Client: What chemical problem does this site pose? The target is a CsbD-like domain-containing protein from Alphaproteobacteria.

Target sequence: MSKEPGWDAKAIGEIAARQYGNFNKMFEQHGWPERGQDMMRKVQTRVKEQYGSIAAFVEKHKAGQ

Starting antibody Fv: VH: QVQLVQSGAEVKKPGASVKVSCKAFGYTFTDGLIHWVRQAPGQGLEWVGWILPSYGDTNYAQKFQGRVTMTRDTSISTAYMELSRLRSDDTAVYYCARLLFLQEALDIWGQGTMVTVSS VL: DIQMTQSPSSVSASVGDRVTIACRASESVHDSVNWYQQRPGKAPQLLIYAADELHSGVPSRFSGSGSGTDFTLTINSLQPEDFATYYCQQYNDYPLTFGGGTKLEIK

Predicted starting complex, target first:
């Protein structure tokens, strides 16, 4: 629930590195086709779509640690 | 004024270990990864691995698995790479480089640390 | 491991020339290719990321293109400071791998 600027990019980036390796692997494992440019925006869109919110995504991945 | 400053050159004998430091300035150290890349004299670039400073997680190229250890001290914004059981073909300049999560590229590189392994 | 094959290994050119450097991946890496410039005795510097995105502060005479397996770096109107070695690098899969480099020399 931290609201400092960039908290969501940092949280998503950390999860991507720790649990998937990078965004390409994260997208591969989720069946998301996007690649290339502006991956942070694309991942936020997909996370909101599949998990409801970035906070929900982060919470779910904290539980799996 | 964003920069990565590395420790000085090292000369080692085969079988020894070396530990190179990489101190970050001008940005929040936990906002991305620190990668390590080496370059043998007259040769190209070779990825060694990365560390995630916030959690300490690492990812090593398989070639270095078992010989490399990457650590960090977030209180002084410094990453470290230790390479053990050195051999002559480990002679190289070792670079640290940052990857910010927003950018997905190695946008700032340290000046490099020459490690020479000779008998 | 994904192999990145760079060609040519070296090229001689004159100030003002247009130079194209090629990079081919052994399997598709989508748009996940960066380009770096390394001047003699210096650390590499980022030029292009995500195949065709110009890094902040890089002159517009540099451009990148390609997707999948075939990528190019183009320098339009070569300047004296552009004489360096250029590397492509894929970040689609680990281990991260670099091309063998292209040394650009003044004619």
């Amino acid at each position: 629930m931290s609201k400092e600027p960039g908290w969501d990019a940092k949280a998503i980036g950390e999860i991507a590195a720790r649990q998937y390796g990078n965004f390409n692997k994260m997208f591969e494992q989720h069946g998301w086709p996007e690649r290339g440019q502006d991956m942070m925006r694309k991942v936020q869109t997909r996370v909101k779509e599949q998990y409801g919110s970035i906070a929900a995504f982060v919470e779910k991945h904290k539980a799996g640690q | 004024q964003v920069q990565l400053v590395q420790s000085g050159a090292e000369v080692k004998k085969p079988g020894a270990s070396v530990k190179v430091s990489c101190k970050a300035f001008g940005y929040t150290f936990t906002d991305g990864l620190i990668h390590w890349v080496r370059q043998a004299p007259g040769q190209g670039l070779e990825w060694v691995g990365w560390i995630l400073p916030s959690y300490g997680d690492t990812n090593y190229a398989q070639k270095f698995q078992g010989r490399v250890t990457m650590t960090r001290d977030t209180s002084i914004s410094t990453a470290y790479m230790e390479l053990s059981r050195l051999r002559s073909d480990d002679t190289a300049v070792y670079y640290c480089a940052r990857l910010l999560f927003l950018q997905e590229a190695l946008d700032i590189w340290g000046q490099g640390t020459m490690v020479t392994v000779s008998s | 491991d994904i192999q990145m094959t760079q060609s040519p290994s070296s090229v001689s050119a004159s100030v003002g020339d247009r130079v194209t450097i090629a990079c081919r991946a052994s399997e598709s890496v989508h748009d996940s290719v960066n380009w770096y410039q390394q001047r003699p005795g210096k650390a590499p510097q980022l030029l292009i990321y995500a195949a065709d995105e110009l890094h902040s502060g890089v002159p517009s005479r540099f451009s990148g293109s390609g997707s999948g397996t075939d990528f190019t770096l183009t320098i339009n109107s070569l300047q004296p400071e552009d004489f360096a070695t250029y590397y492509c690098q894929q970040y689609n899969d680990y281990p991260l791998t670099f091309g063998g480099g292209t040394k650009l020399e003044i004619k």

Consultant: Its helices and loops mix charged side chains and amides with a few nonpolar patches. A binder has to cover those patches while giving partners to the polar groups it shields from water. All structures and binding effects here are computed estimates, untested by experiment.

HC and LC mark the antibody's heavy and light chains, and residues without a chain label are the target's. Numbering runs sequentially along each chain.

Client: HC F101, in CDR-H3, lies against K10, G13 and E14. What does HC F101Y do?

Consultant: It is predicted to be harmless but no improvement, so the starting design remains the template, the best design so far. Tyrosine keeps G13 and E14 but loses K10, while the LC A50 backbone gains a hydrogen bond to Q37. The added hydroxyl seems to offer no net benefit.

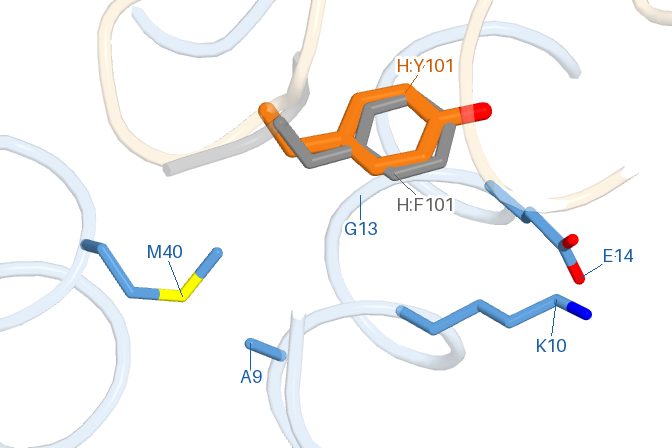
HC F101Y near K10, G13 and E14, with the old side chain gray, the new one orange and target residues blue. These views use one predicted model apiece and draw its polar contacts as dashes; the description keeps to bonds found in a majority of the models.

Client: HC D57, in CDR-H2, rests against R18 and forms a salt bridge with it. How does HC D57Y fare?

Consultant: This mutant is less likely to bind, by the model. Tyrosine still touches R18, but the salt bridge is gone, suggesting that contact alone cannot replace the charge pairing.

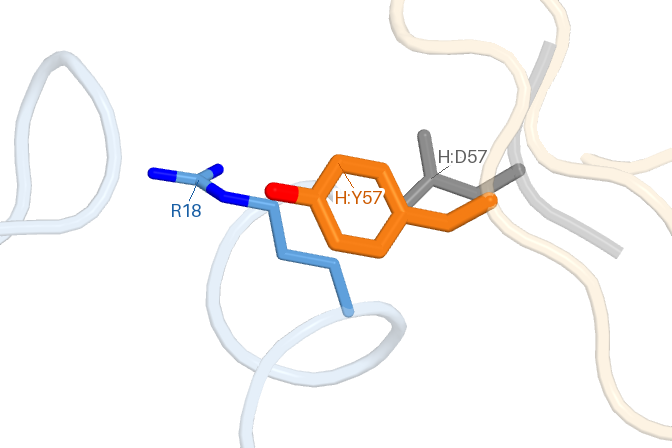
HC D57Y beside target R18.

Client: LC D52, in CDR-L2, hydrogen-bonds to Q37. What about LC D52L?

Consultant: The substitution is predicted to be helpful, and it joins the template. Leucine lies against Q37 without the hydrogen bond, and elsewhere HC T30 loses its bond to K10. The gain could come from the new packing or from removing a charge that is costly to shield from water.

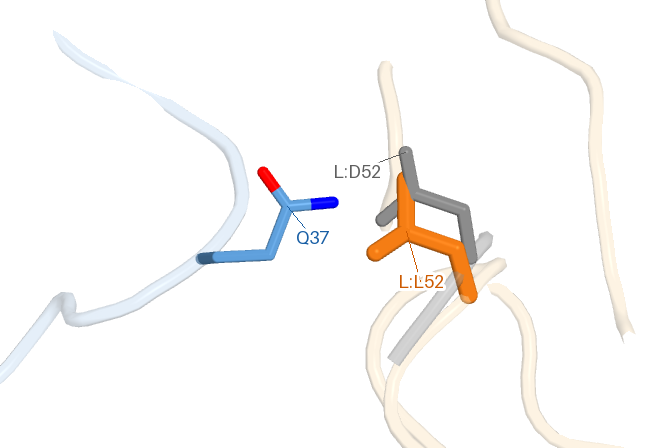
LC D52L beside target Q37.

Client: With that leucine now against Q37, what happens with LC L52N?

Consultant: It is predicted to be tolerated, with little change, and the template keeps leucine. Asparagine hydrogen-bonds to Q37 as aspartate does, but is neutral. That points toward loss of the charge as the source of the earlier gain.

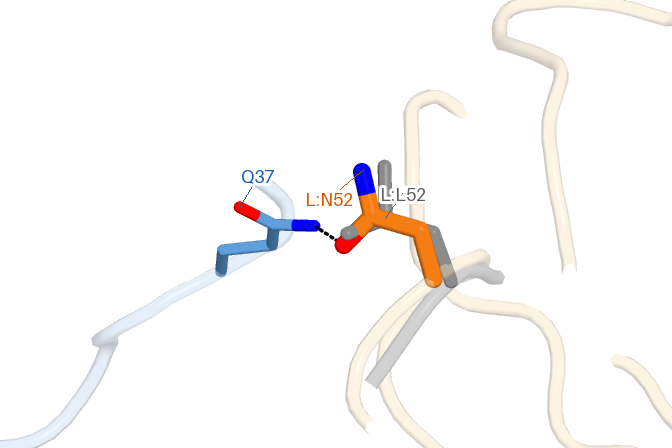
LC L52N beside target Q37.

Client: LC D93, in CDR-L3, has a salt bridge to K25. What does LC D93P do?

Consultant: It is predicted to be severely damaging. Proline makes no lasting target contact, and although HC T30 regains its K10 bond and LC N92 settles against N24, these do not compensate. The lost salt bridge probably matters, and proline may also distort the loop.

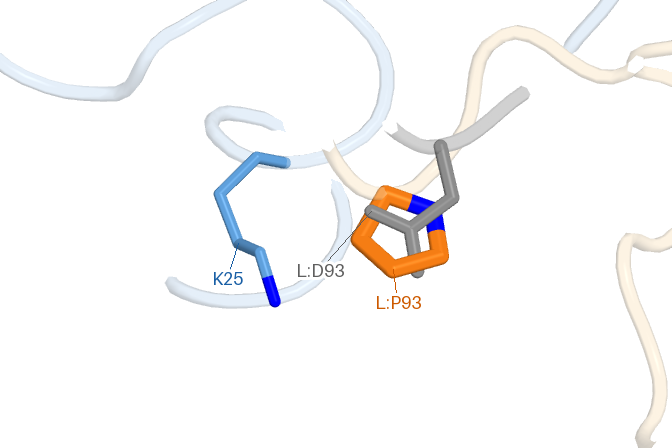
LC D93P with target K25.

Client: HC L33, in CDR-H1, only grazes A17. How about HC L33F?

Consultant: By the model, this mutant is far less likely to bind. The ring does press against A17, and both HC T30 and HC F101 regain contact with K10, so the contacts do not explain the result. The space may simply be too tight for phenylalanine.

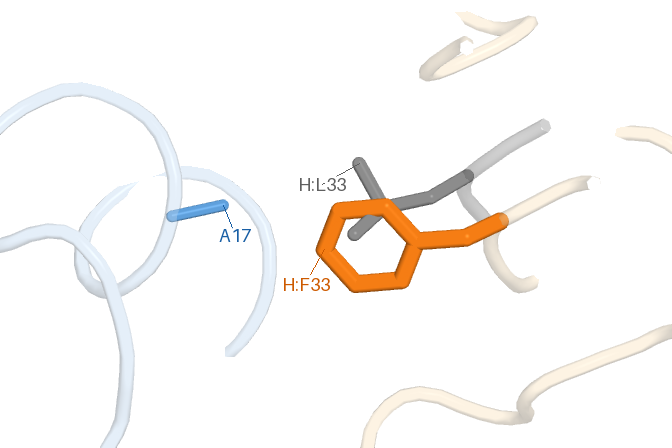
HC L33F beside target A17.

Client: Back at LC L52, which leans on Q37, what comes of LC L52S?

Consultant: It is predicted to be harmless, and leucine stays. Serine has no persistent target contact, while the bond from HC T30 to K10 returns. Three quite different neutral residues fare alike here, so avoiding aspartate's charge appears to matter more than touching Q37.

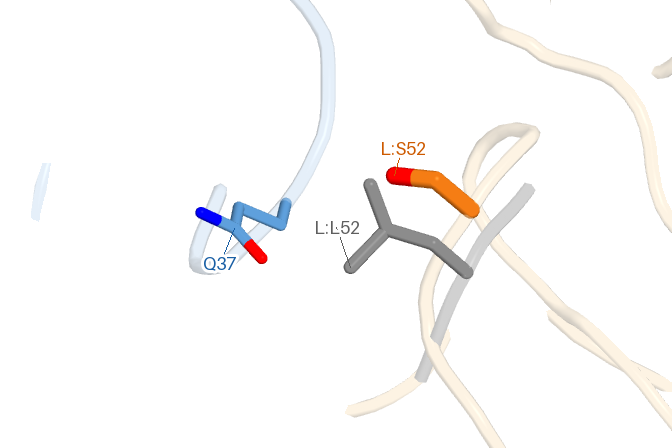
LC L52S with target Q37.

Client: HC E104, in CDR-H3, sits against F23. What is the effect of HC E104L?

Consultant: It is predicted to be very harmful. The model cannot place this mutant on the target with confidence, so its contacts cannot be interpreted. Branched leucine may fit poorly, or glutamate's carboxylate may serve a role that its contact with F23 does not reveal.

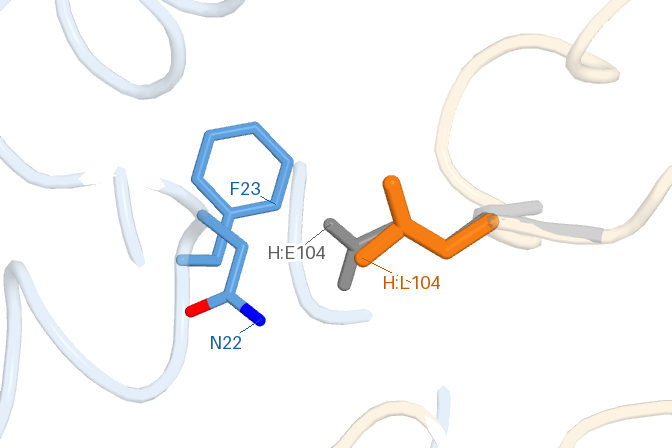
HC E104L laid onto the template's pose, near target N22 and F23.

Client: HC Y55, in CDR-H2, lies across E14 and R18. What about HC Y55D?

Consultant: The model makes this mutant much less likely to bind. Aspartate forms a salt bridge with R18 but gives up the ring's packing. Elsewhere, HC T30 bonds to K10 and HC L33 closes on A17. The broad aromatic surface is probably worth more than another ion pair, and the new acid may be repelled by E14 and HC D57.

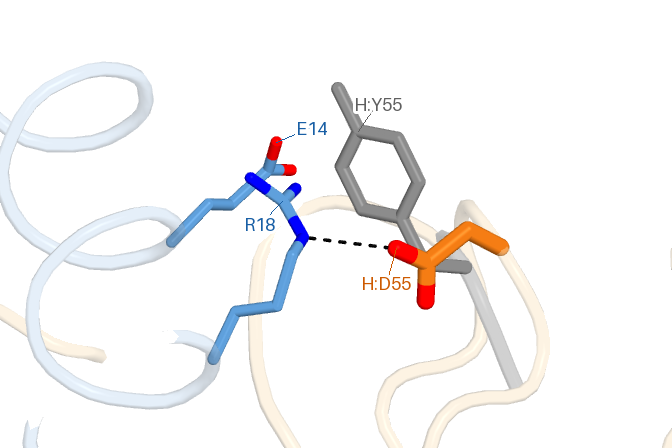
HC Y55D near target E14 and R18.

Client: LC D31, in CDR-L1, touches G36 and Q37. How does LC D31E fare?

Consultant: It is predicted to be advantageous and is carried forward alongside LC D52L. Glutamate touches the same residues, while LC E53 stops packing against Q37. The contacts offer no clear reason, though the extra methylene may let the acid sit more comfortably along this target loop.

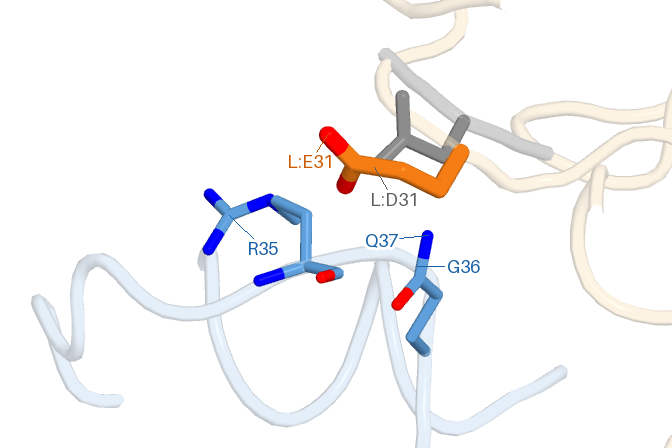
LC D31E beside target R35, G36 and Q37.

Client: HC L102, in CDR-H3, rests on M40. What does HC L102F do?

Consultant: It is predicted to be tolerated without benefit, so the template is unchanged. Phenylalanine only brushes M40, and LC E31 loses its packing with Q37. The larger side chain apparently finds no extra surface to use.

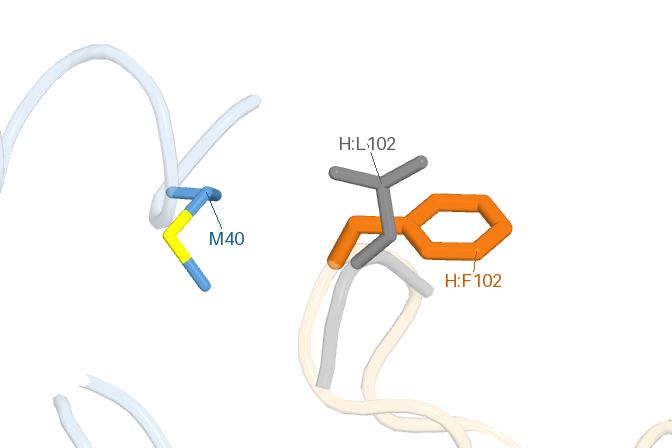
HC L102F near target M40.

Client: LC Y94, in CDR-L3, covers G21 and N22 and hydrogen-bonds to the G21 backbone. What about LC Y94T?

Consultant: That substitution is predicted to be harmful. Threonine holds no stable contact with the target. It has a hydroxyl too, but is probably too short to deliver it to G21.

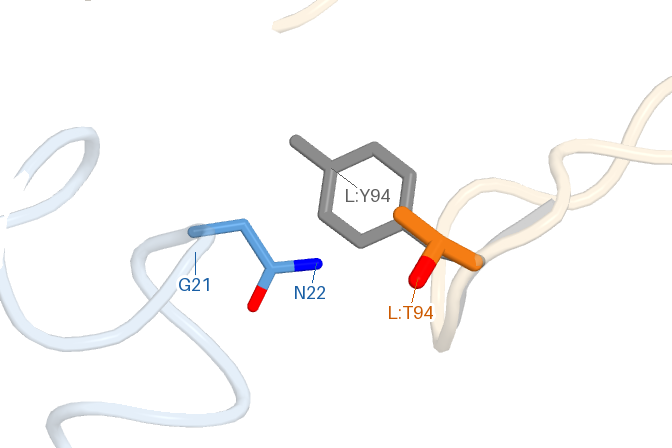
LC Y94T with target G21 and N22.

Client: Returning to HC E104 and its contact with F23, what happens with HC E104M?

Consultant: The mutant is less likely to bind, by the model. Methionine keeps the F23 contact and HC L102 picks up A9, while LC E31 comes off Q37. Both nonpolar replacements fall short, which suggests that glutamate's polar end matters. Methionine's unbranched flexibility may explain why it costs less than leucine.

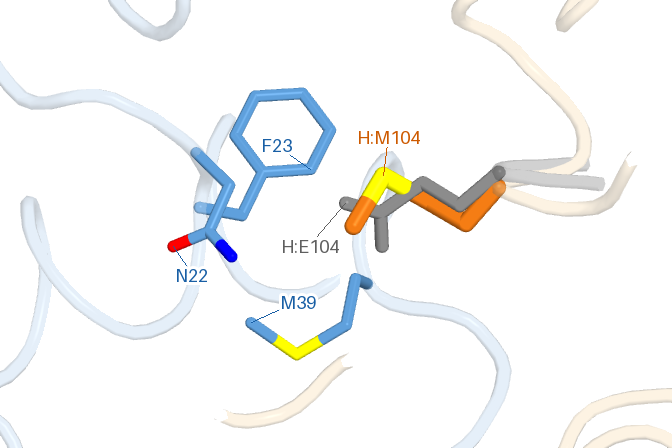
HC E104M near target N22, F23 and M39.

Client: And LC Y94R, replacing the tyrosine over G21 and N22?

Consultant: It is predicted to be damaging. Arginine finds no lasting partner on the target, and packing against Q37 passes from LC E31 to LC E53. Length alone seems insufficient; taken with threonine, this suggests that the site suits a flat ring tipped with a hydroxyl.

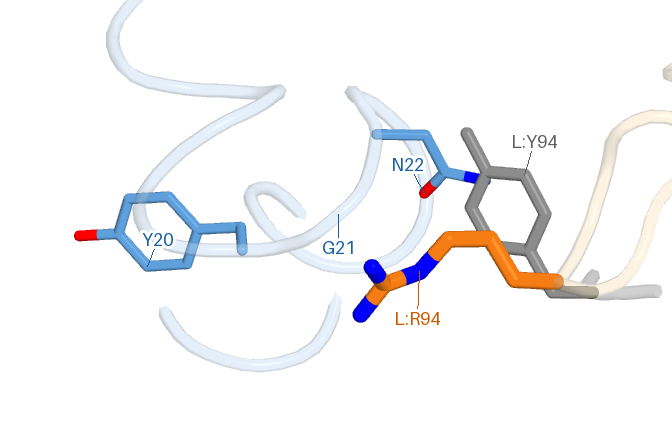
LC Y94R with target Y20, G21 and N22.

Client: HC Q103, in CDR-H3, has no consistent contact with the target. What does HC Q103I do?

Consultant: It is predicted to be helpful and enters the template. Isoleucine has no consistent target contact either, though LC E53 regains its packing against Q37. Direct contacts at this position cannot explain the gain. The beta-branched side chain may steady the loop between HC L102 and HC E104.

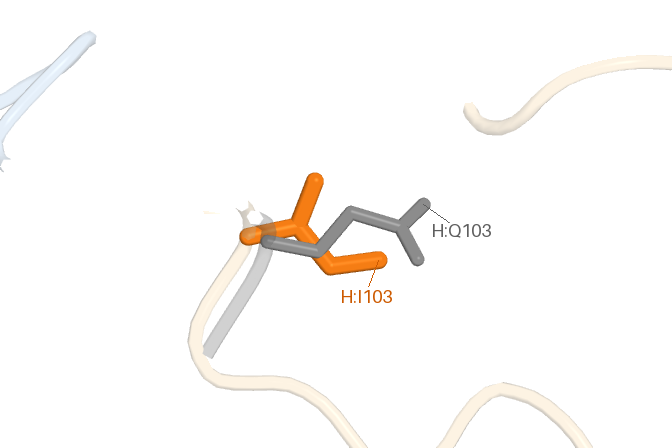
HC Q103I, with no target residue close enough to be drawn.

Client: Which design comes out best overall?

Consultant: The one combining LC D31E/D52L with HC Q103I. By the model, it is far more likely to bind than the starting antibody, and its interface is confidently predicted.

Final sequences: VH: QVQLVQSGAEVKKPGASVKVSCKAFGYTFTDGLIHWVRQAPGQGLEWVGWILPSYGDTNYAQKFQGRVTMTRDTSISTAYMELSRLRSDDTAVYYCARLLFLIEALDIWGQGTMVTVSS VL: DIQMTQSPSSVSASVGDRVTIACRASESVHESVNWYQQRPGKAPQLLIYAALELHSGVPSRFSGSGSGTDFTLTINSLQPEDFATYYCQQYNDYPLTFGGGTKLEIK

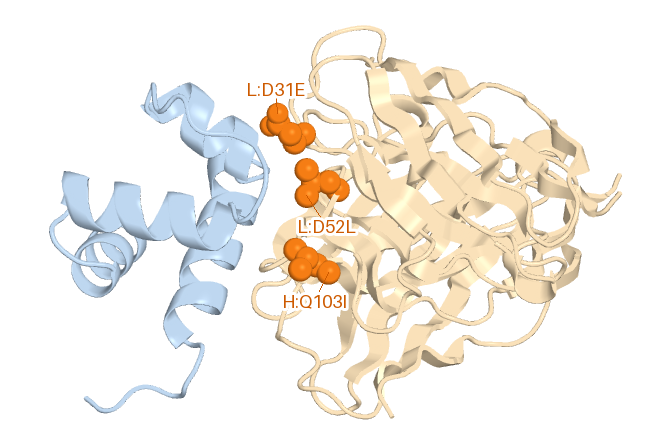
The whole final complex, with the target pale blue, the binder pale orange and side chains that differ from the start as orange spheres.

Client: So what does this target want from a binder?

Consultant: The predictions favor acids facing its basic residues, with HC D57 at R18 and LC D93 at K25. They favor tyrosines at HC 55, across E14 and R18, and at LC 94, over G21 and N22. Glutamate is preferred at HC 104 beside F23, and at LC 31, where it hydrogen-bonds to the G36 backbone in the final model. LC 52 does better with a neutral residue than with aspartate, and HC 103 with isoleucine than with glutamine, perhaps through loop shape. HC 101 accepts phenylalanine or tyrosine, and HC 102 leucine or phenylalanine.

The predictions argue against removing those salt bridges, giving up either tyrosine ring, making HC 104 nonpolar or putting phenylalanine at HC 33. They also caution against judging a substitution by the contact it adds, since a new salt bridge or closer packing can accompany a large loss in predicted binding.